The target was a transcription elongation factor GreA/GreB C-terminal domain-containing protein from Flavobacterium.

Target sequence: MKYEKVVVDKKELEVLKTLFSTIHNGKDKTYRLSFDKLMEEIKKAMVLDSSKMPLDVIRLNSVVTIKTDFGGEKKFQIVIPSKSDLSQNKLSVMAPMGLALFGYAENDEVKWEFPSGLNTIRITKVEQPL

Starting binder, a nanobody (VHH), with residues numbered sequentially along the chain: EVQLVESGGGLVQAGGSLRLFCAASGFTSDDYFISWLRQAPGKRREWVALIASTGVTKYADSVKDRFTISRDNAKNTVSLQMNSLKPEDTAIYFCARANIYAFTGSEDSYDYWGQGTQVTVSS

Here is the predicted structure of the unmutated complex.
């Protein structure tokens, strides 16, 4: 974990808090585990002004390339839920994968519980849109 | 459009075997898995097994070592081989599809469902 903590833009943290306040307790174990993990990481997060955010950290609107143990290389844009569109590879930050990746950096590894079991995700590229 | 159609259900004696099929059409992505779920009379629907587009499989503890999920890419079918059947396996069996990265574990995150096929195991 490059920065030893999840790194979060101060303004984006407020967006996340708003989204979290709308979270329905869905009783879904997989989702709850992902959500609880991010909530614990946010408590310890390095919170920065936007101008100080590293370019290699996953943020809202970041384009992320990942590689998984099951061999897939995948490219997503991390978006707010209202902009989610899986057919265009726009993944909600509130989806389980989005929750797992947010605030991590390029070259970090994240362990993630897929339906098929626990797998390691490697973050191979992080790109910030203009 | 993605469609899922189950078949192969029926009546079988306890200890017997049955093979279910899920015919899948209209798949346009490699980032999915197919689950079998079942609903016994008066019970909540429960997950049974899954197979991901990568070939990875997983089973509920209650069916592990008795059921085998497999995929025939040439026929675009997923099948569930059910051996050593017990009366408690009696249920309507459904196949359903979900995106690997967005699946929450809730039934709401399956984006396509079959209509179900009845399996009845007589004692």

Binding was never measured; every structure and outcome described here was a computed prediction.

The first design carried p.Phe33Val, in CDR1, and its predicted binding improved over the start. The binder's Phe33 had rested against target Pro115, whereas the smaller valine only grazed target Ser116, and binder Val56 lost its packing on that serine. These reduced contacts did not explain the gain. The design became the reference, the best so far and the basis for further replacements.

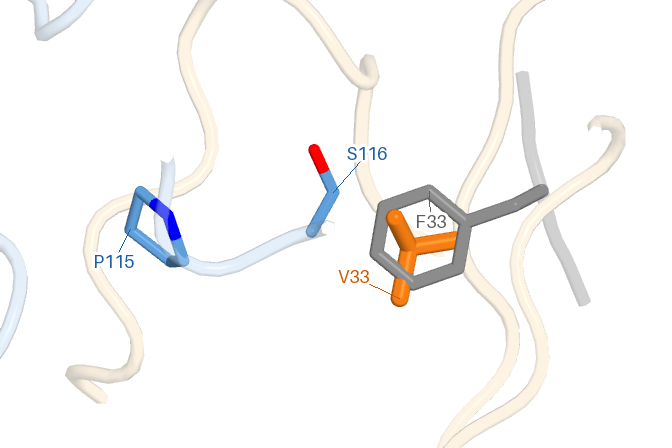
The p.Phe33Val replacement near target Pro115 and Ser116, with the old side chain gray, the new one orange and target residues blue. In every panel, a dashed line is a polar contact in that particular model; the description keeps to bonds found in a majority of the models.

Following p.Ile100Phe, in CDR3, the modeled complex showed impaired binding. Isoleucine had lain against target Phe70 and Ser116, while the ring reached target Thr68, Phe70, Gly71, Lys74 and Met97 in a shifted pose. The binder's CDR2 made new contacts around target Phe70, but binder Lys58 lost its hydrogen bond to the target's Pro115 backbone, and binder Asn99 left target Leu86. In this setting, accommodating the ring may have cost more than it returned.

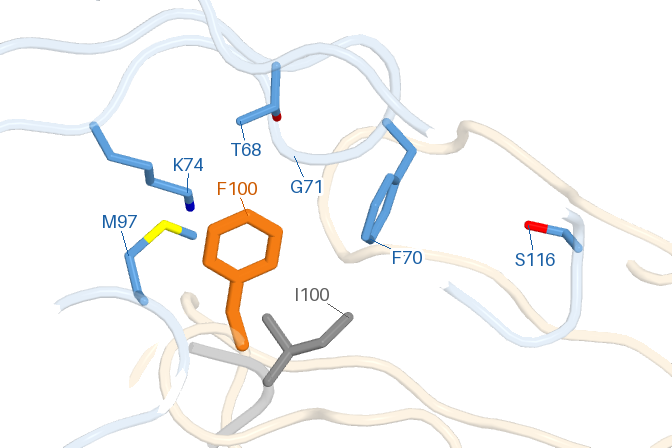
The p.Ile100Phe replacement with target Thr68, Phe70, Gly71, Lys74, Met97 and Ser116.

What was modeled next was p.Lys58Arg, in CDR2, and it appeared to impair binding. Arginine kept the positive charge but exchanged lysine's hydrogen bond to the target's Pro115 backbone for one to the neighboring Ser116 backbone, also packing against that serine. Its longer, flat-ended side chain possibly suited this target loop less well. Lysine was kept.

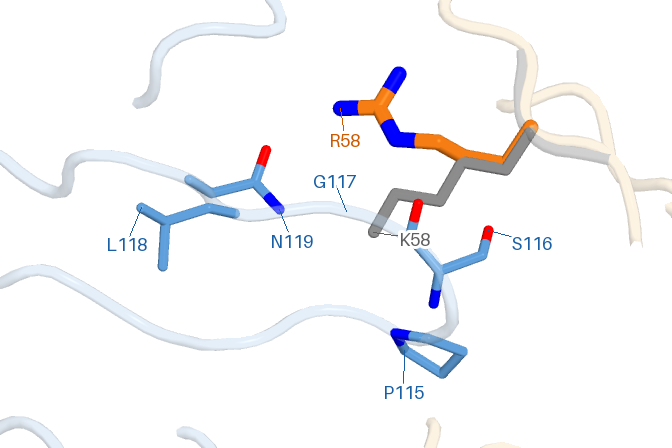
The p.Lys58Arg replacement beside target Pro115 to Asn119, with the old binder laid onto the new pose.

With p.Asn99His, p.Tyr101Phe and p.Ala102Asp applied together in CDR3, predicted binding was greatly reduced. Binder His99 still met target Leu86, and binder Phe101 kept the backbone hydrogen bond to target Met97 while adding target Leu86 and Leu91. Binder Asp102, however, put a charge beside the target's nonpolar Leu86, Ala95 and Pro96. The pose shifted, and contacts with target Pro115 and Tyr31 were lost. The charge was a plausible liability, but no single replacement could be blamed, and none was kept.

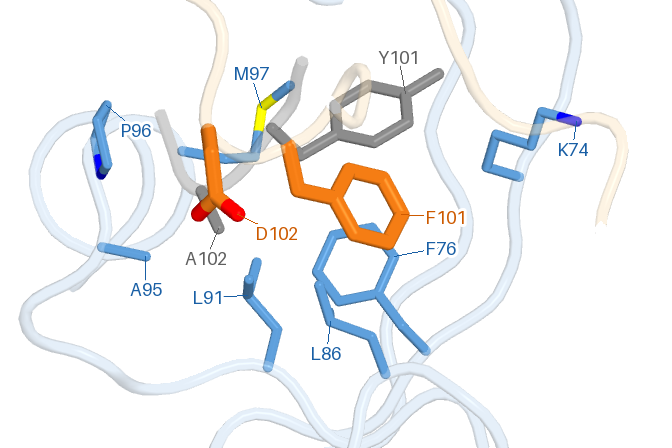
The p.Tyr101Phe and p.Ala102Asp replacements with target Lys74, Phe76, Leu86, Leu91 and Ala95 to Met97.

For p.Tyr101Phe alone, predicted binding showed no clear move in either direction. Without its hydroxyl, the ring still lay against target Lys74 and Met97, trading target Phe76 for Phe70, and the backbone hydrogen bond to Met97 survived. The hydroxyl therefore seemed dispensable, and its removal was unlikely to explain the preceding drop by itself. The reference retained tyrosine.

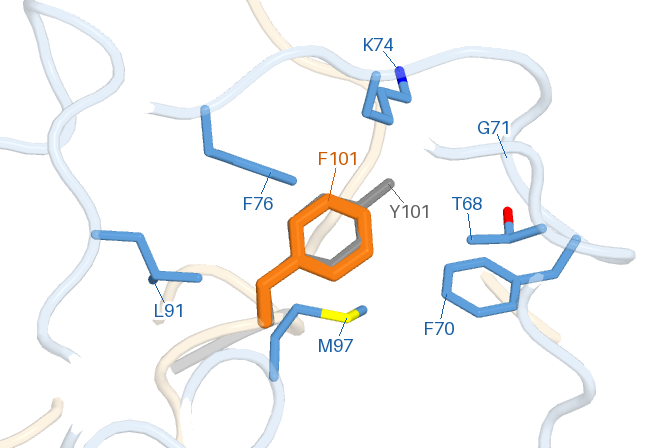
The p.Tyr101Phe replacement among target residues including Phe70, Lys74, Phe76 and Met97.

From what the model said, p.Val33Asn likely diminished binding severely. Valine had made only glancing contact with target Ser116, yet with asparagine the binder could not be placed reliably, leaving no new contacts to interpret. Since both phenylalanine and valine had supported a pose, this CDR1 position may have needed a nonpolar side chain. Valine stayed.

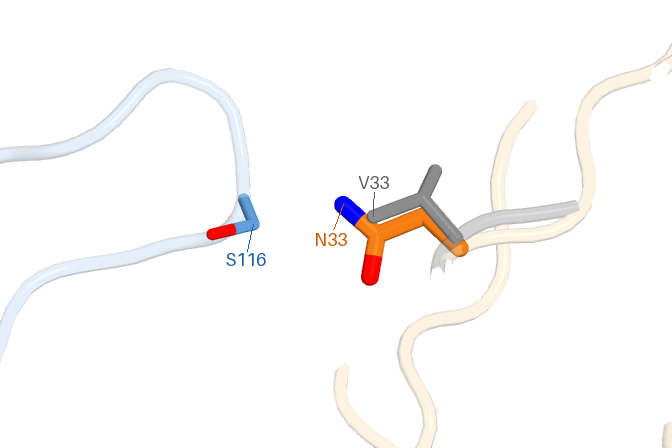
The p.Val33Asn replacement near target Ser116, with the variant laid onto the earlier design's pose.

It was p.Phe103Trp, in CDR3, that came next, and predicted binding held about level. The larger ring kept phenylalanine's contact with target Pro115 and also reached target Asp28. Binder Lys58 gained a salt bridge to that aspartate and a hydrogen bond to target Thr30, and binder Val56 met target Ser116 again. Either aromatic face seemed adequate against the proline, and the extra contacts brought no evident benefit, so the reference was unchanged.

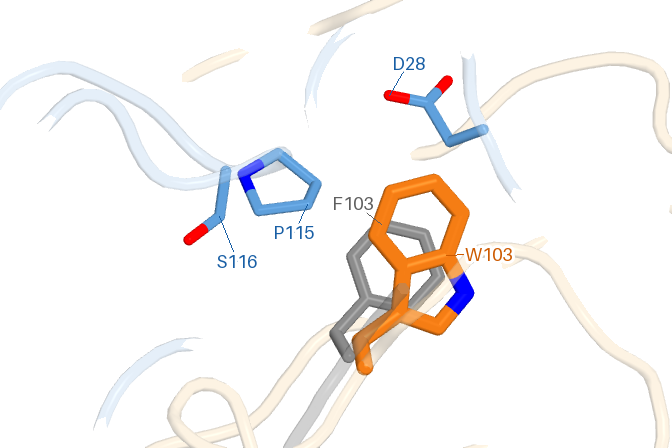
The p.Phe103Trp replacement with target Asp28, Pro115 and Ser116.

Following p.Tyr101Trp, the complex showed severely impaired binding in the prediction. Tyrosine had fitted against target Lys74, Phe76 and Met97, its backbone bonded to that of the methionine. Tryptophan instead lay along target Gly72, Glu73 and Lys74, with the binder in a different pose. A site that accepted tyrosine or phenylalanine apparently lacked room for a double ring, and the replacement was dropped.

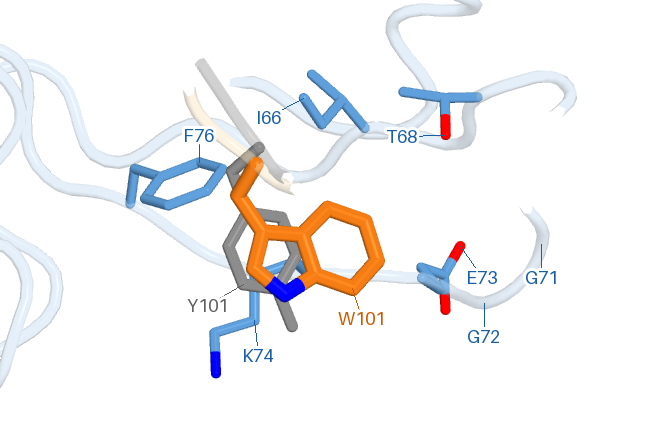
The p.Tyr101Trp replacement near target Gly72, Glu73, Lys74 and Phe76, with the old binder laid onto the new pose.

What was modeled in the following design was p.Ser106Ile, in CDR3, and it appeared to impair binding greatly. Serine had only brushed target Gly26 and Lys27, and the isoleucine design yielded no dependable pose. A branched, nonpolar side chain may have crowded that edge or disturbed the binder's loop, although such light contacts could not establish a cause. Serine was retained.

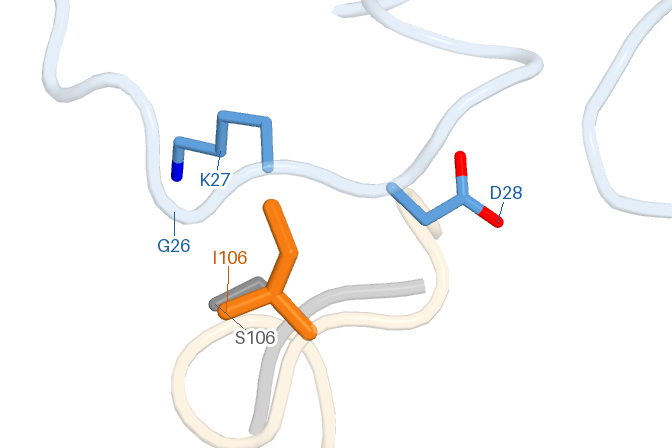
The p.Ser106Ile replacement near target Gly26, Lys27 and Asp28, with the variant laid onto the earlier design's pose.

With p.Gly105Ser applied, binding was expected to be reduced. This CDR3 glycine had sat just within reach of target Asp28 and Pro115. Serine packed against target Glu113 and Phe114 and formed a backbone hydrogen bond with the glutamate. The pose shifted, bringing binder Val56 onto target Phe70 and taking binder Thr104 off target Tyr31. Glycine's backbone freedom may have mattered more than the added contacts, and the reference stood.

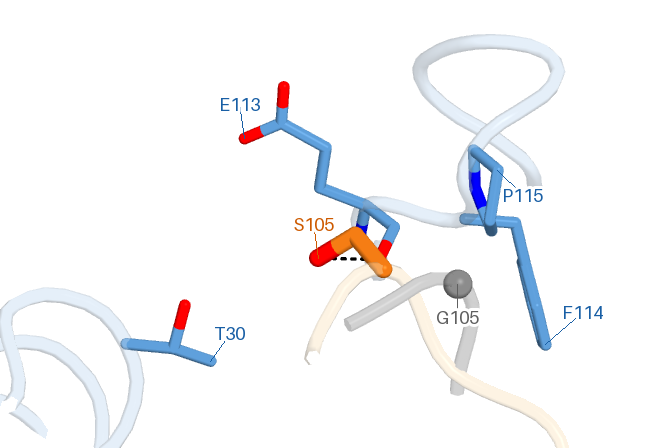
The p.Gly105Ser replacement with target Thr30 and Glu113 to Pro115, with the old binder laid onto the new pose.

For p.Ala102Leu, the direction of predicted binding was steeply downward. Alanine had lightly touched target Leu86, Leu91, Ala95 and Pro96, and the new side chain pressed against the two leucines. Although that was a chemical match, the pose shifted and binder Tyr101 lost both its packing and its backbone bond with target Met97. Binder Lys58 also lost its bond to target Pro115. New contacts from binder Trp47 and Ala52 apparently could not compensate, and the design was set aside.

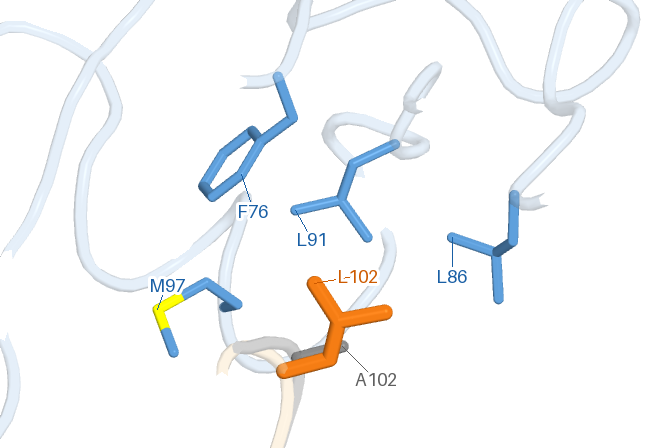
The p.Ala102Leu replacement with target Phe76, Leu86, Leu91 and Met97, with the old binder laid onto the new pose.

From what the model said, combining p.Val33Phe, p.Ile100Phe and p.Ala102Tyr likely enhanced binding. In a shifted pose, the binder's restored Phe33 met target Phe70 and Pro115, where valine had only skimmed Ser116. Binder Phe100 exchanged isoleucine's partners for target Ile66, Thr68, Lys74, Met97 and Phe114, while binder Tyr102 settled on target Ala95 and Pro96. The binder's framework Trp47 gained target Pro115 and Ser116, and its Leu50 gained target Phe70, although its Lys58, Asn99 and Thr104 each lost a contact.

Phenylalanine had been less favorable at both binder positions 33 and 100 when compared singly, so the replacements may have worked cooperatively, but p.Ala102Tyr was never tried alone. All three were carried into the new reference.

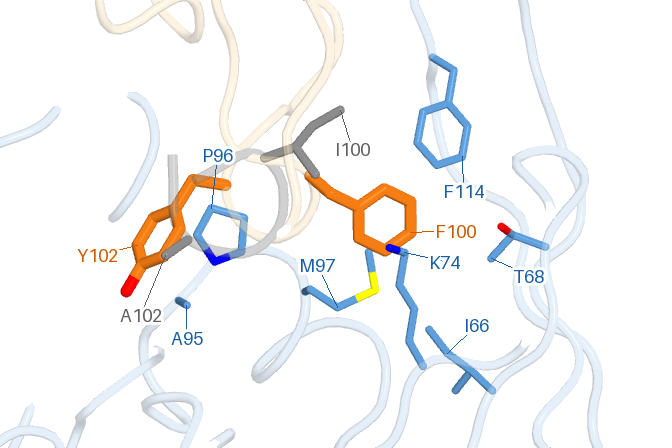
The p.Ile100Phe and p.Ala102Tyr replacements with target Ile66, Thr68, Lys74, Ala95 to Met97 and Phe114.

It was p.Thr104Gln, in CDR3, that was examined next, and predicted binding improved. Threonine had lain against target Thr30 and Pro96. Glutamine kept the proline contact, reached target Trp112 and hydrogen-bonded to target Ser34, plausibly because its longer side chain could bring a polar tip to that helix. Binder Gly105 also gained a backbone hydrogen bond with target Glu113, while binder Phe100 left target Thr68. This design became the reference.

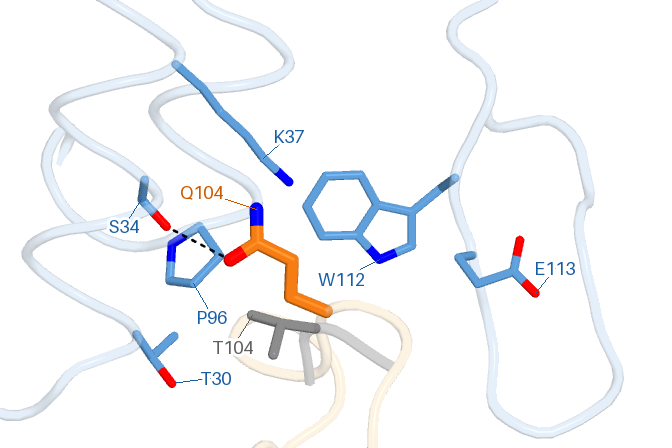
The p.Thr104Gln replacement with target Thr30, Ser34, Lys37, Pro96, Trp112 and Glu113.

Following p.Phe103Asp, the computed complex showed greatly impaired binding. Phenylalanine had covered target Glu113, Phe114 and Pro115 and made a backbone hydrogen bond to target Trp112. Aspartate kept only the proline contact. Binder Phe33 and Trp47 came away from that proline, and binder Leu50 from target Phe70, despite gains elsewhere. A short, charged side chain seemed unable to support this nonpolar cluster, and it was not kept.

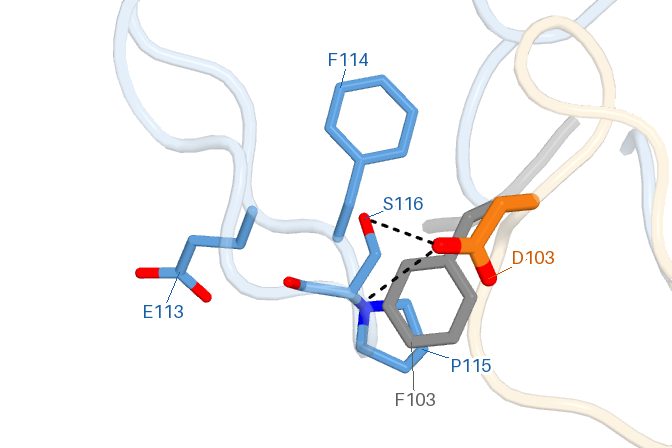
The p.Phe103Asp replacement beside target Glu113 to Ser116.

What was modeled in this case was p.Val56Tyr, in CDR2, and it appeared to impair binding. Tyrosine preserved valine's contact with target Phe70, packed against target Asp69 and hydrogen-bonded to its backbone. Binder Phe100 also reached target Phe70, but the backbone bond between binder Gly105 and target Glu113 disappeared. That loss may have outweighed the gains, and valine remained.

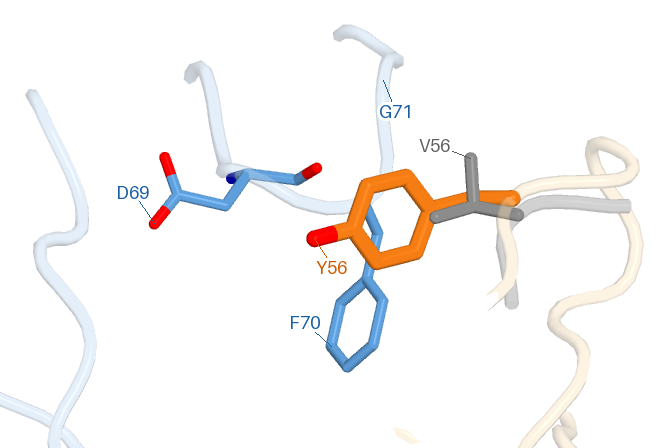
The p.Val56Tyr replacement with target Asp69, Phe70 and Gly71.

With p.Asp31Glu and p.Phe33Leu applied in CDR1 and p.Thr54His in CDR2, predicted binding was sharply reduced. Binder Glu31 preserved the salt bridge to target Lys74. Binder Leu33 retained target Pro115 but lost target Phe70 and Phe114. Binder His54 only grazed target Phe70 and Lys74, without threonine's hydrogen bond to the Phe70 backbone. That target ring also lost binder Ala52, though it gained binder Phe100. A looser hold around it was a possible cause, but the replacements were not separated, and none was kept.

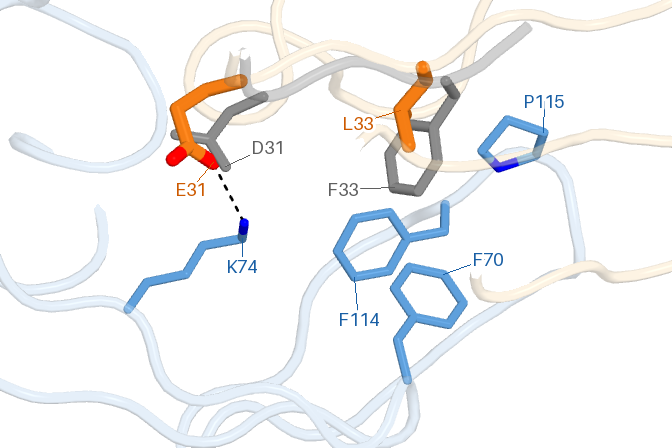
The p.Phe33Leu and p.Asp31Glu replacements with target Phe70, Lys74, Phe114 and Pro115.

The best design overall carried p.Ile100Phe, p.Ala102Tyr and p.Thr104Gln, with binder position 33 back at its original phenylalanine. It was predicted to bind far better than the start, with a confidently modeled interface.

Final sequence: EVQLVESGGGLVQAGGSLRLFCAASGFTSDDYFISWLRQAPGKRREWVALIASTGVTKYADSVKDRFTISRDNAKNTVSLQMNSLKPEDTAIYFCARANFYYFQGSEDSYDYWGQGTQVTVSS

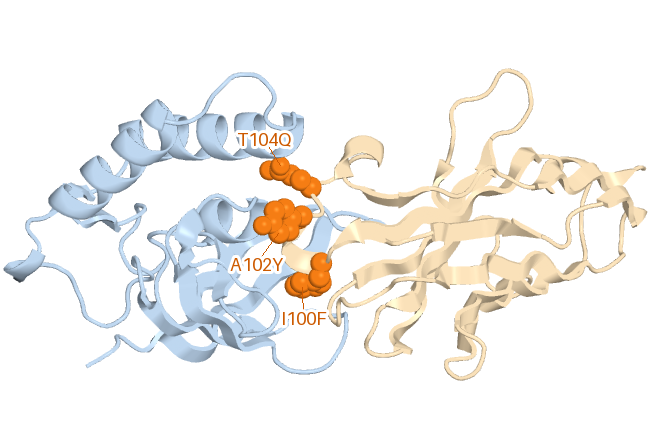
The whole final complex, with the target pale blue, the binder pale orange and side chains that differ from the start as orange spheres.

The predictions favored an aromatic run in the binder's CDR3: Phe100 against target Ile66, Met97 and Phe114; Tyr101 against target Lys74 and Phe76, its backbone bonded to target Met97; Tyr102 over target Ala95 and Pro96; and Phe103 along target Glu113 to Pro115. The rings at binder positions 100 and 102 were favored only as a set with Phe33. In an earlier reference, phenylalanine had served about as well at 101, as had tryptophan at 103. Beyond that run, the model preferred binder Gln104 reaching target Ser34, followed by the small Gly105 and Ser106. Around the target's Phe70 and Pro115, the favored binder arranged its nonpolar Phe33, Trp47, Leu50, Ala52 and Val56, supported by its Thr54 and Lys58, while its Asp31 paired with target Lys74.

On the binder, the predictions argued against asparagine at 33, aspartate at 103, tryptophan at 101 and leucine at 102, and against the larger side chains tried at 56, 58, 105 and 106. Added contacts alone were a poor guide: the model favored designs that covered the target's nonpolar surface while preserving the backbone hydrogen bonds to its Met97 and Glu113.